Scientist: The target is a DinB-like domain-containing protein from Bacteroidota: MQSEKLIQLLMDHTRDSINQAEKLKNDTIQTLTWRENPASWNILECLEHLNLYGDYYLPEIKDKIKNSKTSSETHFNSGFLGGYFAKSMLPKEKLNKMKTFKDKNPLNSELDKSVIDKFINQQFELLALLEQSKKVSLNRIKIPTSLSRLLRLKLGDTFQFFIHHILRHLNQIDTIKESIKKTVPVHELS

The starting design is a 65-residue minibinder: QGPSPEEARAAADGAEHDFDGDREDMRELVRKLERLAREPTDEDDPFAPNYEYLAEAFRRKLRRQ

Structure prediction before any mutation:
């Protein structure tokens, strides 16, 4: 895969994510906190989950790019594990109910619209890092994973799975909004 | 759409290329992976579908002397 083409695609995805999140600012708190059932995430929880991933990966990516002595390359080649993770984080056609540990799950309803602002700020930081990455090696820079600091993935694979994970949960948000449209008329009749 | 179980095993078998530790570090990672495989996990954790496959792959590498 050509490195420049990959970076451009990922930047386009990130711009689309910003546009979608800006529109969410116009939704009511009632819409943003709506649940299909007690075990399902609401829209703000989907964004907070993404913010927690950004809190780890964005500083790691920034540090490794800043300290890099590598040069850019024409081609990016996925690693064994990194390529698999990038593929497995693509949006699913069939949505499953989300379950996490209570400590990692923002089910506590204290979230507010500032979660949206934080997400948007992270996306602008991500755009800046993608732009800076044009000058370095997507293959030779390695990002330590949140699983283990000794398990490190190529920068290009890290960008892909991080952004694919964002796309997955933004698609989940779209599904929640569709569920709200189908439920509100029934709810009013009850 | 997502990777198959066969792809997951193949990725796990190659994971040593992405590991930058010694044998004791690898033993510690295996213990962590085994614990995580038994605990409830976030389905969207990029690693979660594979904790058992990764643990088995690294256990196999540790048996080589």

Where do they meet?

Colleague: Binder helices 1 and 3 lie against a target helix bearing L81 and Y84. The binder's D18 and D20 form backbone hydrogen bonds with target R152 and L150, while helix 2 covers target L147. A binder loop sets P46 and F47 among target Y53, F85 and M89. All structures and binding effects here are computed predictions, not measurements.

Scientist: What does the first trial, P40E, do?

Colleague: The predicted effect is neutral. Neither proline nor glutamate holds a lasting target contact from this binder loop position. The starting design remains the baseline, the best so far, on which each trial builds.

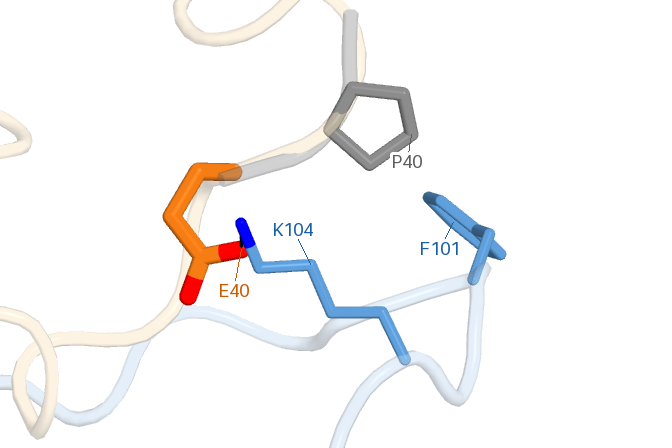
P40E with target F101 and K104, the old side chain in gray, the new in orange and target residues in blue. Dashes in these pictures mark polar contacts in a single prediction; some don't hold up in repeat predictions, and the text doesn't count them.

Scientist: And D18P+E56R?

Colleague: That design is expected to be a weaker binder, and is dropped. Binder D18, in helix 1, bonds to the backbone of target R152 and touches L153, while E56 in helix 3 has no stable partner. Proline lacks an amide hydrogen and restricts the backbone, so it may disturb that pairing, but the variant cannot be placed reliably enough to tell.

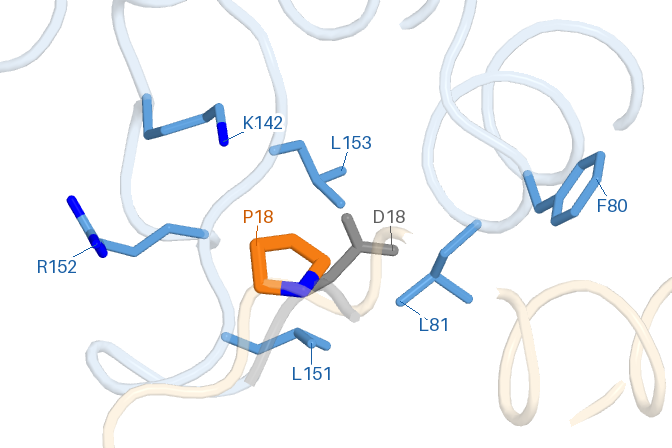
D18P with target L81, R152 and L153.

Scientist: What about Y53M, in the binder's helix 3?

Colleague: The predicted effect is positive. The tyrosine has no steady hold on the target, whereas methionine rests against target Y84, perhaps because a flexible hydrophobic chain fits that ring more easily. Binder D18 also gains contact with target L81, and binder D44 a backbone hydrogen bond to target H165. This becomes the baseline.

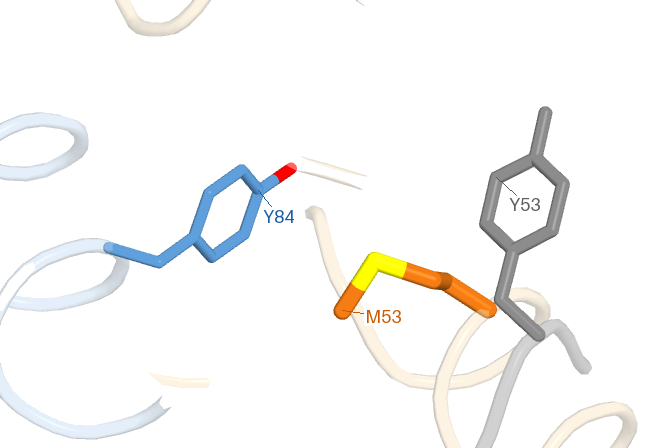
Binder Y53M with target Y84.

Scientist: How does D18M+P40D compare with that?

Colleague: It is expected to be a weaker binder, so the baseline stands. Methionine keeps the aspartate's contacts with target L81, R152 and L153, and binder position 40 stays unengaged. Binder L54 loses target L81, but other contacts form, so the cause is unclear.

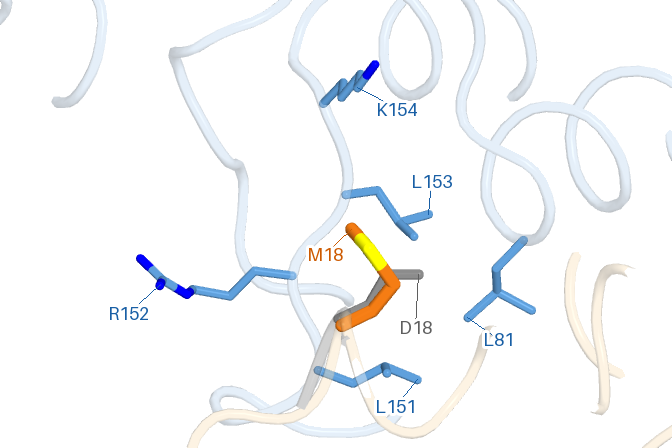
D18M with target L81, R152 and L153.

Scientist: What comes of A8W+F19W?

Colleague: A negative predicted effect, and neither is kept. In binder helix 1, W8 adds target L81 to alanine's contact with Y84, while W19 in the following loop stays on target L150. The binder shifts, however, and its D18 loses target L81, L153 and the backbone bond to R152. The larger rings may push it out of register.

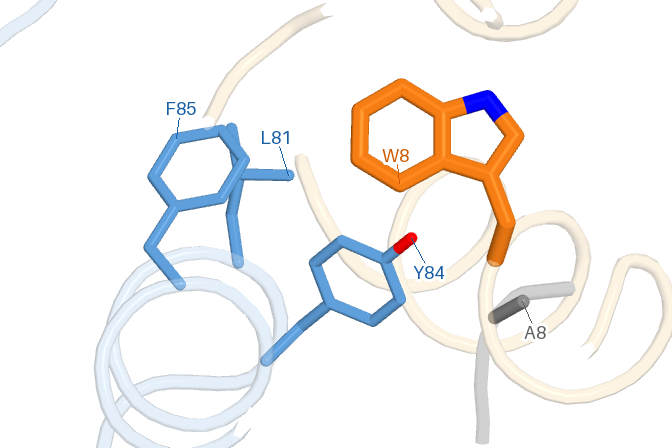
A8W with target L81, Y84 and F85.

Scientist: And D18R+F47L?

Colleague: The predicted effect is strongly negative, so the pair is discarded. In the baseline, binder D18 pairs with target R152, and the loop's F47 lies against target F85, T145 and L147. Reversing a charge or removing an aromatic ring could each be costly, but there is no trustworthy placement from which to read new contacts.

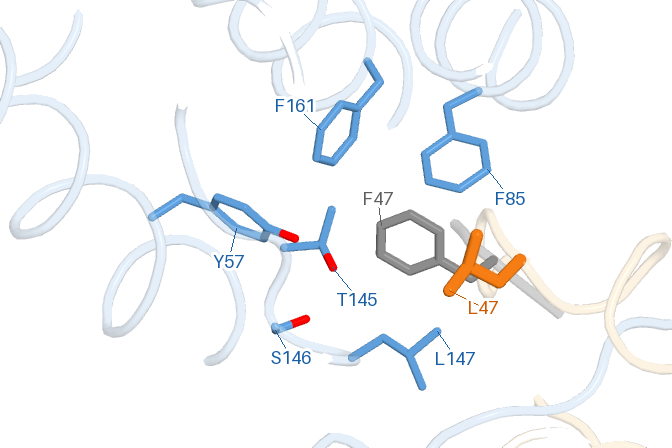
F47L with target F85, T145 and L147.

Scientist: What happens with G2Q+A10Y?

Colleague: Predicted binding is essentially unchanged, and the baseline stays. Near the binder's start, G2 only grazes target K87, while glutamine reaches K92 and hydrogen-bonds to the L90 backbone. In helix 1, Y10 rests on target F80, which alanine merely brushes. Extra contacts need not improve a design.

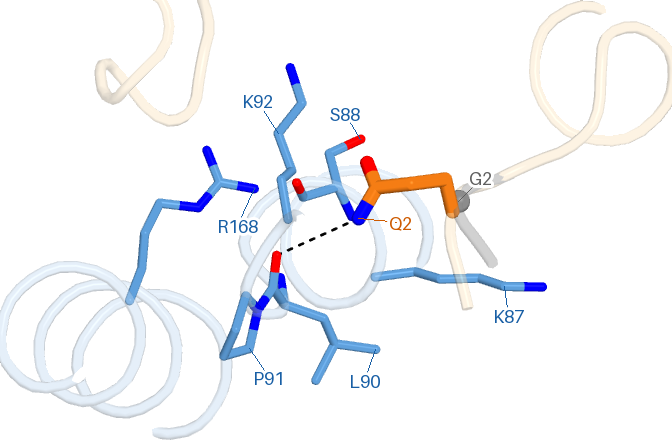
G2Q with target K87, L90 and K92.

Scientist: How does P3L+P49G fare?

Colleague: A weaker binder is expected, and it is set aside. Binder P3, in the opening loop, sits against target Y84, K87 and S88, and leucine loses S88. Position 49 in binder helix 3 has no regular partner either way, though nearby P46 loses target Y53. Replacing rigid prolines may loosen the binder's shape.

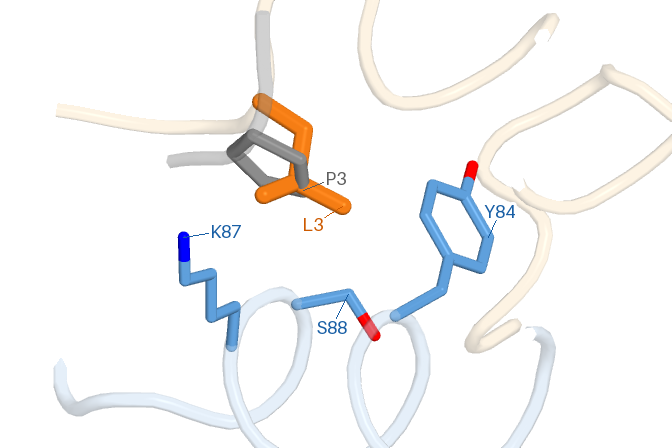
P3L with target Y84, K87 and S88.

Scientist: What about M53Q+F58Y, both in helix 3?

Colleague: That is expected to be a much weaker binder, so it is dropped. Glutamine gives up methionine's contact with target Y84, while either ring at binder position 58 only skims target L151. This fits a preference for a flexible nonpolar chain at 53, although the trial does not separate the substitutions.

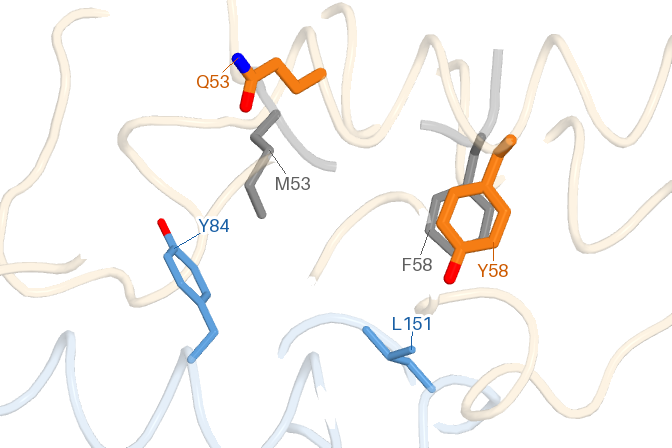
M53Q+F58Y with target Y84 and L151.

Scientist: And A11R+E43I?

Colleague: The predicted effect is large and negative, and neither carries forward. Binder A11, in helix 1, nestles against target L81 and Y84. Arginine keeps Y84 and bonds to the F80 backbone, but leaves L81. In the binder loop, I43 gains a backbone bond to target M98, where glutamate only brushes nearby basic residues. The binder moves, and its E7 loses a salt bridge to target K87. Arginine may be too long for alanine's space.

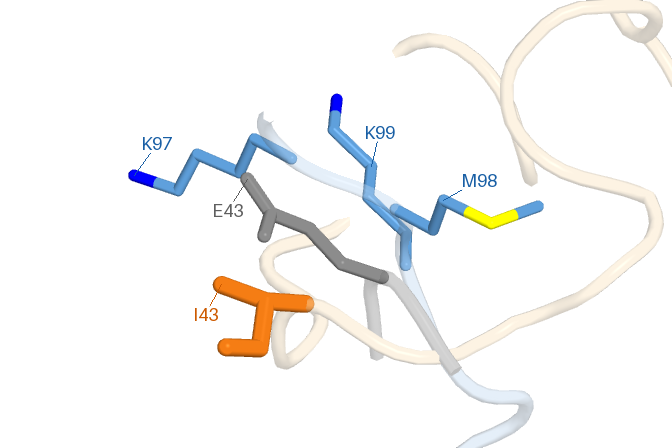
E43I with target K97, M98 and K99.

Scientist: What does D44G+N50S do?

Colleague: It is expected to give a stronger binder, and becomes the baseline. The binder loop's D44 touches target W41, H49 and H169, with a backbone hydrogen bond to H165. Glycine instead makes one to H49. In helix 3, serine keeps asparagine's contact with target F85 but gives up Y84, hydrogen bond included. Binder F47 trades target T145 for M89. Glycine's flexibility might help the loop settle, but neither substitution can be credited alone.

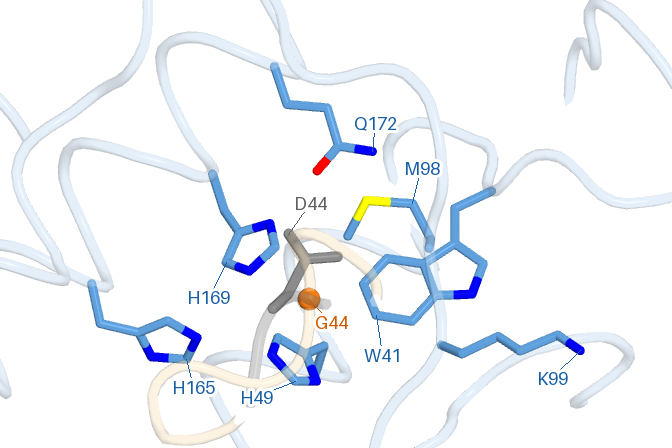
D44G with target W41, H49, H165 and H169.

Scientist: How about P46Y, in the same loop?

Colleague: Its predicted effect is negative, so proline stays. Tyrosine retains target Y53, M89 and H165, adding F161 and a hydrogen bond to Y57. Yet binder A10, F47 and Y51 lose target F80, M89 and L147, respectively. Accommodating the larger ring seems to cost packing elsewhere.

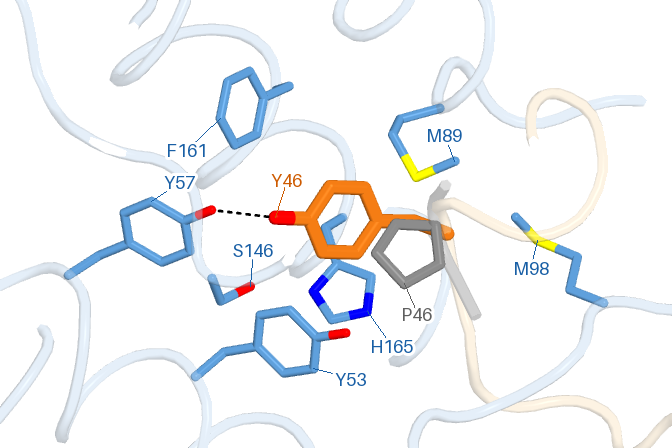
P46Y with target Y53, Y57, M89, F161 and H165.

Scientist: And P3D+Y51Q?

Colleague: A far weaker binder is expected, and the baseline holds. Aspartate exchanges proline's contacts with target Y84, K87 and S88 for a salt bridge to K92. In binder helix 3, glutamine loses tyrosine's hold on target L147 and scarcely reaches F101. Both remove nonpolar packing, which the salt bridge probably cannot repay.

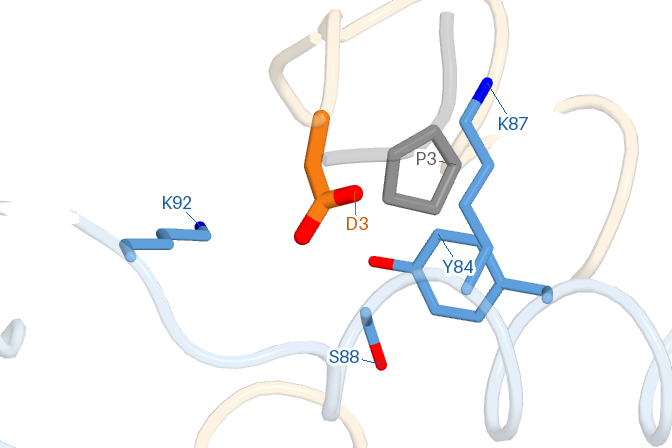
P3D with target Y84, K87, S88 and K92.

Scientist: What follows from D18A+S50L?

Colleague: A strongly negative predicted effect, so both are discarded. Alanine loses the aspartate's contacts with target L81, R152 and L153, while leucine adds target Y84 to serine's F85. The binder shifts, and its D20 loses the backbone bond to target L150. Either the shorter side chain at 18 or the bulk at 50 could be undoing the backbone pairing.

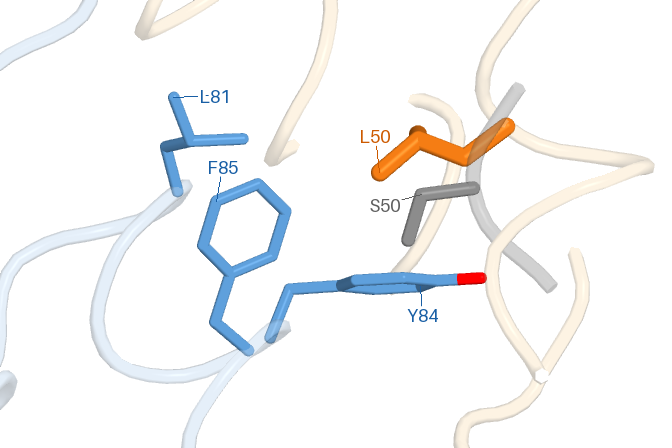
S50L with target L81, Y84 and F85.

Scientist: What about F47I?

Colleague: It is expected to be a weaker binder, so phenylalanine stays. The binder's ring reaches target F85, M89, L147 and F161, whereas isoleucine keeps only F85. A shorter, branched side chain apparently cannot span this hydrophobic patch.

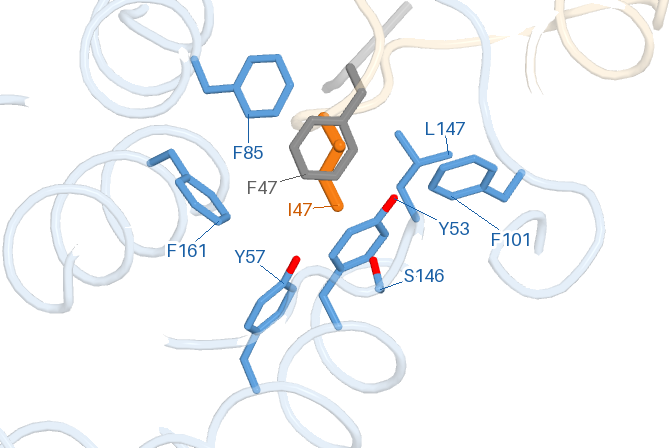
F47I with target F85, L147 and F161.

Scientist: And G14A+L29F?

Colleague: The predicted effect is positive, and both enter the baseline. In binder helix 1, alanine meets target F80, where glycine has no lasting contact. In helix 2, leucine only grazes target S148, while phenylalanine lies against L147 and S148. Both may fill spare space, and alanine generally stabilizes helices, but their separate shares are unknown.

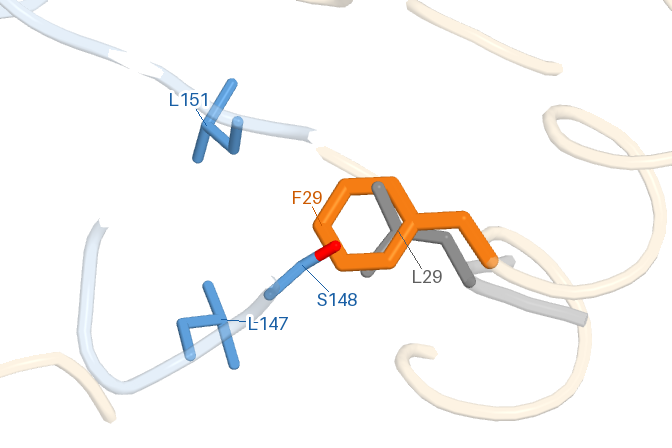
L29F with target L147, S148 and L151.

Scientist: Which design is best overall?

Colleague: The one carrying G14A+L29F+D44G+N50S+Y53M, expected to be a much stronger binder than the start: QGPSPEEARAAADAAEHDFDGDREDMREFVRKLERLAREPTDEGDPFAPSYEMLAEAFRRKLRRQ

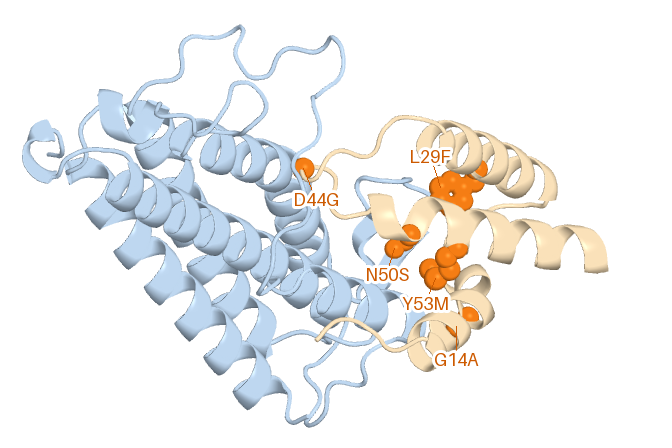
The final complex, with the target pale blue, the binder pale orange and side chains that differ from the start as orange spheres.

Scientist: So what does this target want from a binder?

Colleague: The predictions favor nonpolar side chains sized to fit. Single substitutions give the clearest evidence: methionine at binder position 53 against target Y84, proline at 46 against target Y53, M89 and H165, and phenylalanine at 47 among target F85, M89 and F161.

Paired substitutions suggest the rest. Along the target's F80 to S88 helix, the predictions favor binder P3 and alanines at 8, 11 and 14, with E7 beside target K87. Around target L147 they favor aromatic rings at binder 29 and 51. Small residues at binder 44 and 50 do well together. The backbone bonds from binder D18 and D20 to target R152 and L150 look worth preserving, and every trial replacing D18 fares worse, though none changes it alone.

The predictions disfavor bulk at binder 8 and 11, and polar replacements for side chains that pack. A new contact tends not to pay when it displaces the established interface.